Designing a nanobody against an archaeal DNA repair methyltransferase

The site posed a problem of mixed chemistry. Its helices presented nonpolar and aromatic side chains, while arginines and lysines lay among them and in the adjoining loops. A binder had to cover the greasy surface while accommodating those positive charges.

The target was an archaeal methylated-DNA--[protein]-cysteine S-methyltransferase: MNSLKEILGRRVFVKFLLQNNDVIAYAWHYTKERALNHMRRIMDYHLLEGKISSSRNLEEWLAKRLREVLIDGKRFRLPEIEYKNRRVYIELTKVPHGETITYGELSKRAGIRYPEMLVTLMRNPLQVLIPCHRLLTKRGTLMGFYPLGKEVKKQLLEMEMKSNKVDPIEM

The starting binder was a nanobody (VHH): EVQLVESGGGVVQPGGSLRLSCVASRINLSILIMAWYRQTPGNQRDWLATIDTDGDEHYADSVKGRFTVSRDNAKNTVYLQMNSLRPEDTALYYCRDLTYEYWGQGTLVTVSS

Predicted structure:
Amino acid sequence: MNSLKEILGRRVFVKFLLQNNDVIAYAWHYTKERALNHMRRIMDYHLLEGKISSSRNLEEWLAKRLREVLIDGKRFRLPEIEYKNRRVYIELTKVPHGETITYGELSKRAGIRYPEMLVTLMRNPLQVLIPCHRLLTKRGTLMGFYPLGKEVKKQLLEMEMKSNKVDPIEM
Amino acid sequence: EVQLVESGGGVVQPGGSLRLSCVASRINLSILIMAWYRQTPGNQRDWLATIDTDGDEHYADSVKGRFTVSRDNAKNTVYLQMNSLRPEDTALYYCRDLTYEYWGQGTLVTVSS
């Protein structure tokens, strides 16, 4: 599974934000215009600046990082960027592959009020690498997955369950 | 331009009920996570309730069991049903779109005899 389409289950357009040749954010959506608008919202929220770019090489870089998190179970290390409400992302990266926590528990762990945490999640600069797909409501529902939709979140969670789960009999 | 307009505020006696409405324009409510806040003079806005795109509801402890948030996507409207009102519920009430961070202008609720 080597492409963004194969990982996400649908074609997307991606904009990358580069600072000193490092990817510090990316934004994806179903059209180029919507991806750029999402990038601008991320940049505005976090007060980020840099070069906005897209390329096949950047998409392949991202697909490799996503595979490491989703398939190989590697924990992503949050870059040393002053993202707004950074504690939310730090606590989210601690959620292990194939596991979930509730939105309420994340709010508690991060020390960020619930509605503010939700806004912070919708401005995730490194979506899925910072594993926003590993969140469920207290009732066990998906809530949402801005901007690609909750069906993508469902697919990502199922991918993690299949790739690293040992059959219940073996456990 | 996107606008959120609250209505339904007014004067009500303790123990009474009131329903607030928040009408969104120039944006499709069905894709928004919506919230209600209130503010008393000299204080920050307090979060009351959130309703997600699936209709799942979350409440602050101070209003849980008395207030109900709901949405009617066909009318592009979010509601806050307020029951068993108390004088301390007197405040300016705001709706907020958490997805794009738009705010309404507010509607005043006064609970007094």

All structures and outcomes here were predicted by computation, and none was tested experimentally. Residues are numbered sequentially along each chain, without an antibody numbering scheme. Each substitution was made in the binder and judged against the best design so far.

Step 1. The substitution p.His58Glu replaced a CDR2 histidine that lay against the target's Tyr114 and hydrogen-bonded to it. The variant was predicted to bind better and was carried forward. Glu58 still rested on Tyr114 and formed a salt bridge with the target's Lys138. A slim polar side chain probably suited this spot better than a ring, though the charge itself need not have been the cause.

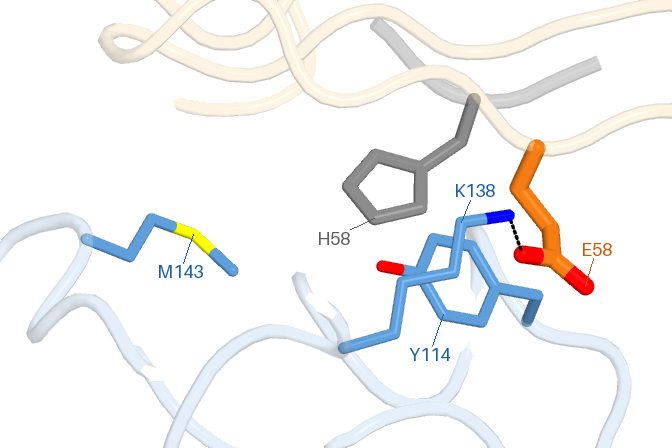
The p.His58Glu substitution near Tyr114, Lys138 and Met143, with the old side chain gray, the new one orange and target residues blue. The close-ups each come from a single predicted structure, whose polar contacts are dashed; the text goes by what most predictions agree on, which may be fewer bonds.

Step 2. In CDR2, p.Asp54Ala removed a carboxylate that paired with the target's Lys150 and hydrogen-bonded to Thr141 and the Met143 backbone. The modelled interaction was preserved, and the best design so far kept Asp54. Alanine only grazed Leu142 and Met143. The lost bonds apparently contributed little overall, perhaps because water competed for the same partners.

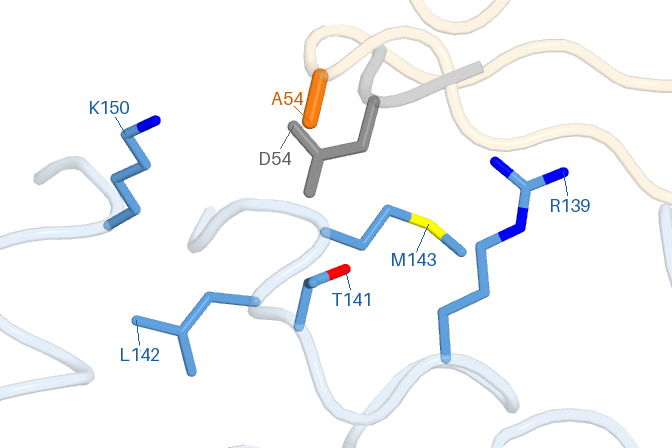
The p.Asp54Ala substitution beside the target's Thr141, Leu142, Met143 and Lys150.

Step 3. The CDR3 substitution p.Leu98Phe altered a leucine nestled against the target's Pro115, Leu118 and Val119. It destabilized the predicted complex and was dropped. No reliable binding arrangement emerged, so there were no new contacts to read. Phenylalanine is also nonpolar, which suggested a problem of shape: a rigid ring may not have fitted where a branched chain did.

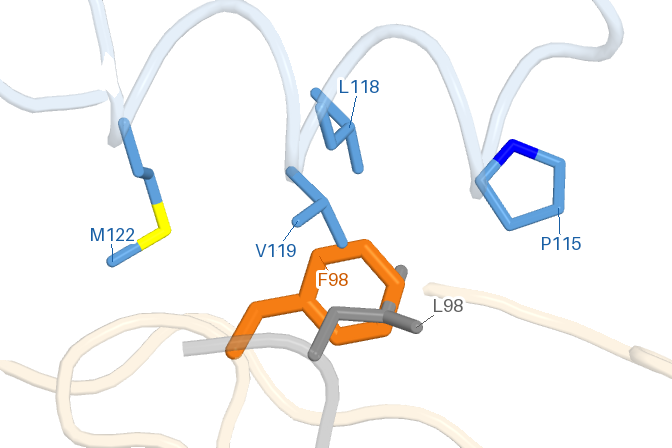
The p.Leu98Phe substitution with the target's Pro115, Leu118, Val119 and Met122.

Step 4. With p.Tyr100Ser, CDR3 gave up a ring that leaned on the target's Arg41 and Tyr146. Predicted binding was worse, so Tyr100 stayed. The variant could not be placed on the target with confidence. Serine probably lacked the reach and the broad face that let tyrosine lie against arginine and aromatic side chains.

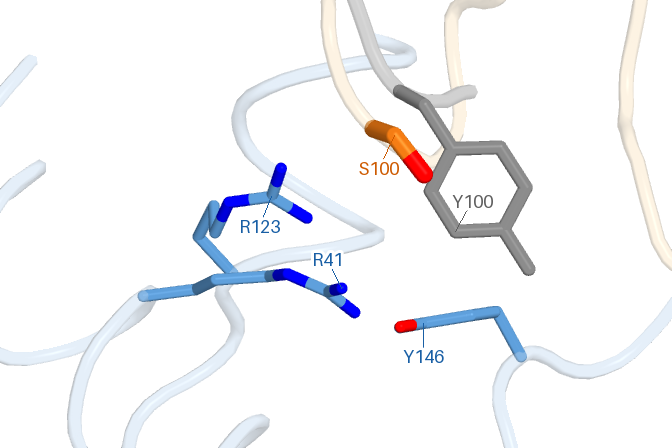
The p.Tyr100Ser substitution near the target's Arg41, Arg123 and Tyr146.

Step 5. Back in CDR2, p.Asp56Val replaced an aspartate that touched the target's Thr137 and Arg139, with a hydrogen bond to the former and a salt bridge to the latter. The computed interaction was greatly strengthened, and Val56 joined Glu58 in the best design so far. Valine sat against Thr137, Lys138 and Arg139. Lysine and arginine have long hydrocarbon stems, and covering these probably paid better than bonding with a carboxylate that was costly to strip of water.

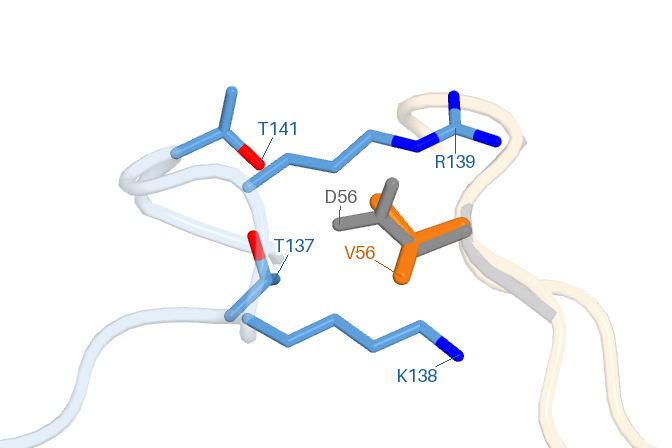
The p.Asp56Val substitution beside the target's Thr137, Lys138, Arg139 and Thr141.

Step 6. The substitution p.Glu58Asn neutralized the CDR2 glutamate that contacted the target's Tyr114 and Lys138 and formed a salt bridge with the lysine. It left predicted stability essentially unchanged, and Glu58 was retained. Asparagine lost Lys138 but lay against Tyr114 and hydrogen-bonded to it. A neutral polar partner for the tyrosine could apparently stand in for the ion pair.

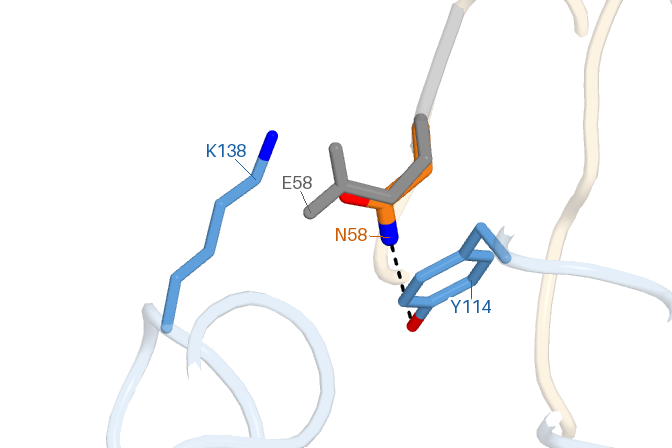
The p.Glu58Asn substitution with the target's Tyr114 and Lys138.

Step 7. Next, p.Asp54Thr changed the CDR2 aspartate linked to the target's Thr141, Lys150 and Met143 backbone. The variant was predicted to bind about as well and was not adopted. Threonine simply rested on Met143. As with alanine, giving up the polar network seemed to cost little.

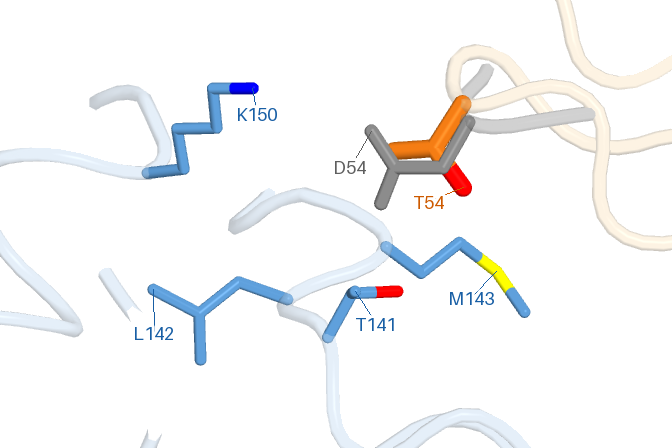
The p.Asp54Thr substitution near the target's Thr141, Met143 and Lys150.

Step 8. In CDR3, p.Thr99Ala shortened a residue that touched the target's Met122 and Tyr146 and made a backbone hydrogen bond to Arg123. The modelled interaction was undermined, so Thr99 remained. Alanine kept the backbone bond but lost Met122 and Tyr146, and the binder's Glu101 parted from Val119. The backbone bond was evidently insufficient, and side-chain bulk here probably helped seat the loop.

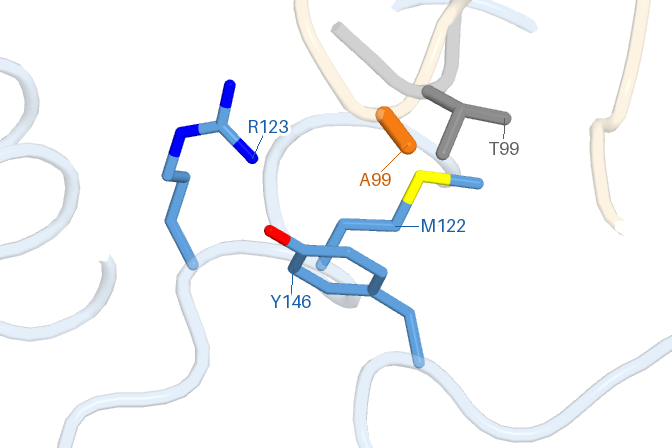
The p.Thr99Ala substitution beside the target's Met122, Arg123 and Tyr146.

Step 9. The substitution p.Asp52Tyr put an aromatic ring in place of a CDR2 aspartate that lay against the target's Met143. It severely destabilized the predicted complex and was discarded. No dependable model of binding resulted. Crowding was a plausible cause, although this variant alone could not separate added bulk from lost charge.

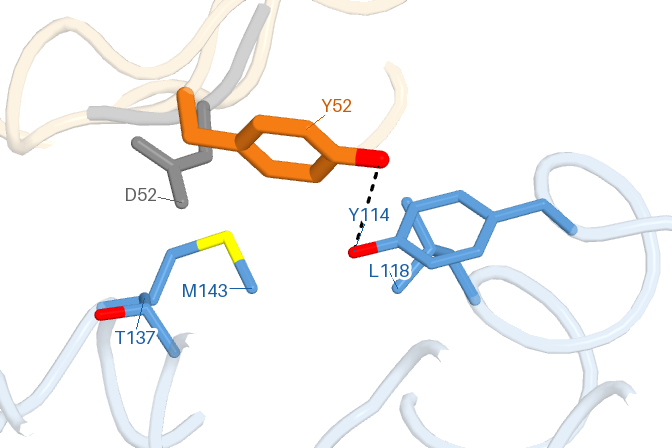
The p.Asp52Tyr substitution among the target's Tyr114, Leu118, Thr137 and Met143.

Step 10. With p.Asp54Ser, a small hydroxyl side chain replaced the CDR2 carboxylate that engaged the target's Thr141, Lys150 and Met143 backbone. Predicted binding was about the same, and Asp54 stayed. Serine hydrogen-bonded to Lys150. Alanine, threonine and serine had now fared alike despite different contacts, suggesting a position indifferent to which small residue filled it.

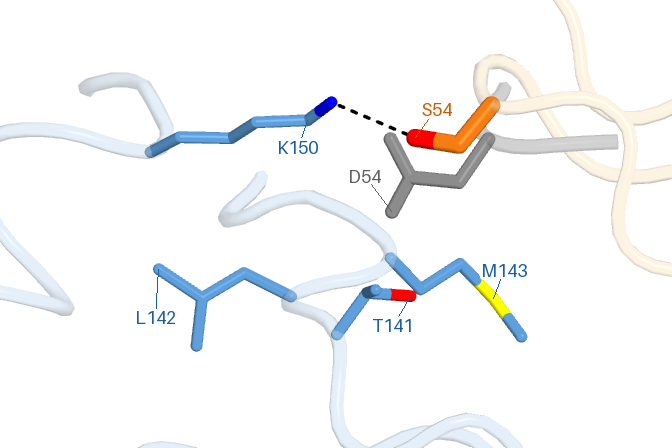
The p.Asp54Ser substitution with the target's Thr141, Met143 and Lys150.

Step 11. The substitution p.Leu98Trp enlarged the CDR3 residue that met the target's Pro115, Leu118 and Val119. The computed interaction was badly undermined, and leucine was kept. The variant's position on the target was uncertain. Tryptophan cost more than phenylalanine had, consistent with limited room against this helix.

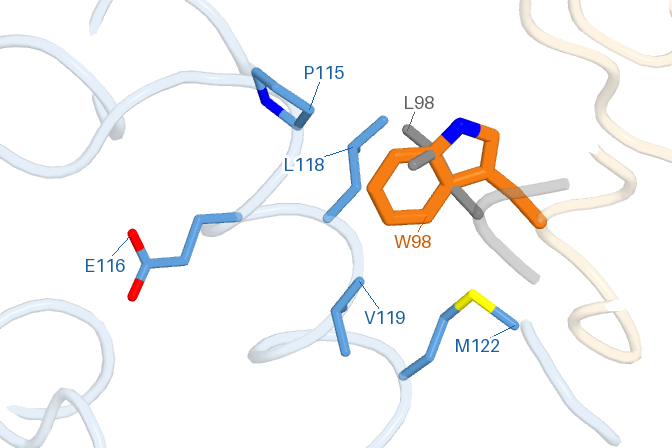
The p.Leu98Trp substitution near the target's Pro115, Leu118, Val119 and Met122.

Step 12. In CDR2, p.Glu58Leu exchanged the glutamate beside the target's Tyr114 and Lys138 for a hydrocarbon side chain. It strongly destabilized the predicted complex and was rejected. No trustworthy arrangement was found. Since neutral asparagine had been tolerated, lost charge was an unlikely sole explanation. More probably, this spot needed a group able to hydrogen-bond, which histidine, glutamate and asparagine all offered.

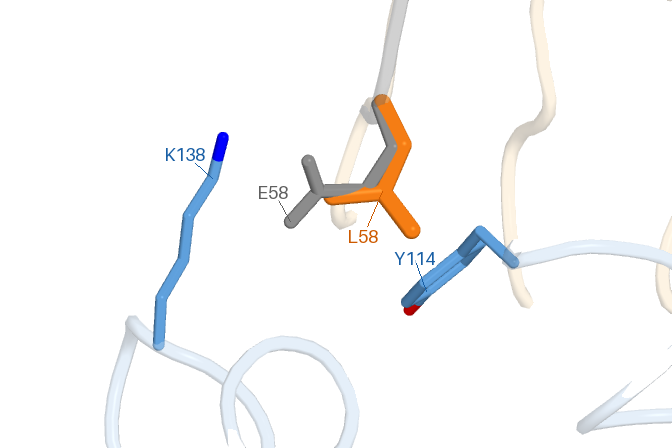
The p.Glu58Leu variant laid onto the earlier design's pose, with the target's Tyr114 and Lys138.

Step 13. The substitution p.Leu98Ser made the CDR3 residue facing the target's Pro115, Leu118 and Val119 small and polar. The variant was predicted to bind far worse, so Leu98 again remained. It had no well-defined placement on the target. Serine presumably left the nonpolar patch uncovered, and together with the aromatic variants this suggested that both size and greasiness mattered.

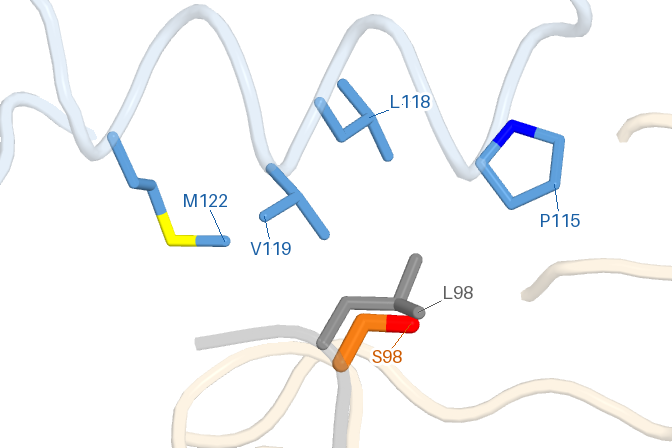
The p.Leu98Ser substitution beside the target's Pro115, Leu118, Val119 and Met122.

Step 14. In CDR1, p.Ile33Gly removed a side chain that rested on the target's Met122 and Met143. The modelled interaction held at about the same level, and Ile33 was retained. Glycine made no lasting contact. Elsewhere, the binder's Tyr37 gained a hydrogen bond and its Arg96 a salt bridge, both to the target's Glu116, while Asp54 settled against Met143. These gains may have offset the loss, so the isoleucine was not necessarily idle.

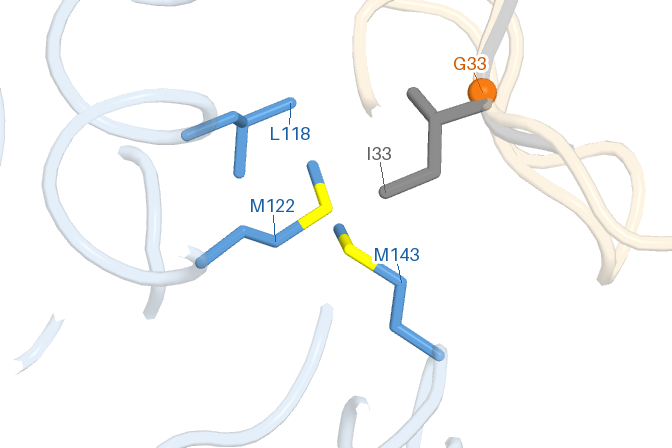
The p.Ile33Gly substitution near the target's Leu118, Met122 and Met143.

Step 15. The CDR3 substitution p.Thr99Ile replaced the threonine that contacted the target's Met122 and Tyr146 and bonded through its backbone to Arg123. It stabilized the predicted complex and was carried forward. Ile99 lay against Met122, and its backbone now bonded to Arg41. The binder's Asp46 gained a salt bridge with Arg113, while Asp54 lost its hydrogen bonds to Thr141 and Met143, and Tyr100 left Tyr146. A larger nonpolar branch probably suited the methionine, in keeping with alanine's poorer showing, though the wider rearrangement may also have contributed.

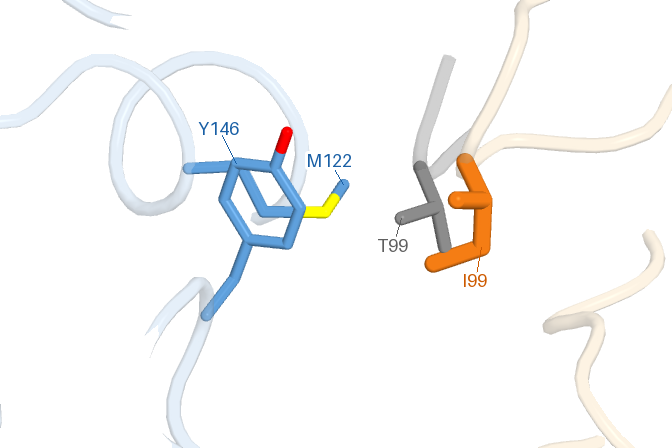
The p.Thr99Ile substitution with the target's Met122 and Tyr146.

The best design overall carried p.His58Glu, p.Asp56Val and p.Thr99Ile. It was predicted to bind far better than the starting nanobody, with a confidently modelled interface.

Its sequence was: EVQLVESGGGVVQPGGSLRLSCVASRINLSILIMAWYRQTPGNQRDWLATIDTDGVEEYADSVKGRFTVSRDNAKNTVYLQMNSLRPEDTALYYCRDLIYEYWGQGTLVTVSS

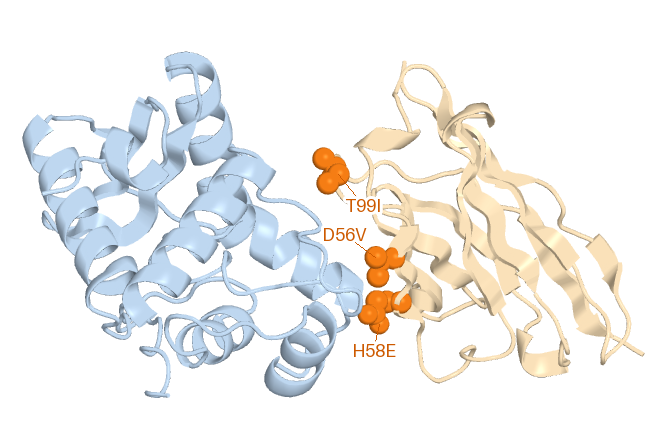
The whole final complex, with the target pale blue, the binder pale orange and side chains that differ from the start as orange spheres.

On the target's helical surface, the predictions favored aliphatic side chains of the proper size: leucine at binder position 98 against Pro115 and Leu118, and isoleucine at 99 against Met122. The framework residues Tyr37 and Trp47 also covered Pro115, though neither was varied. Tyrosine was preferred to serine at 100, but that comparison preceded Ile99, and Tyr100 made no clear contact in the final model.

Along the target's loop from Thr137 to Arg139, the predictions favored valine at binder position 56 and a polar residue, glutamate or asparagine, at 58 beside Tyr114. Position 54 accepted every small residue tried, and 33 tolerated glycine.

The predictions argued against aromatic rings or serine at 98, alanine at 99, tyrosine at 52 and leucine at 58. They also argued against assuming that every positive charge on this target needs an acidic partner, since close nonpolar fit often counted for more than a salt bridge.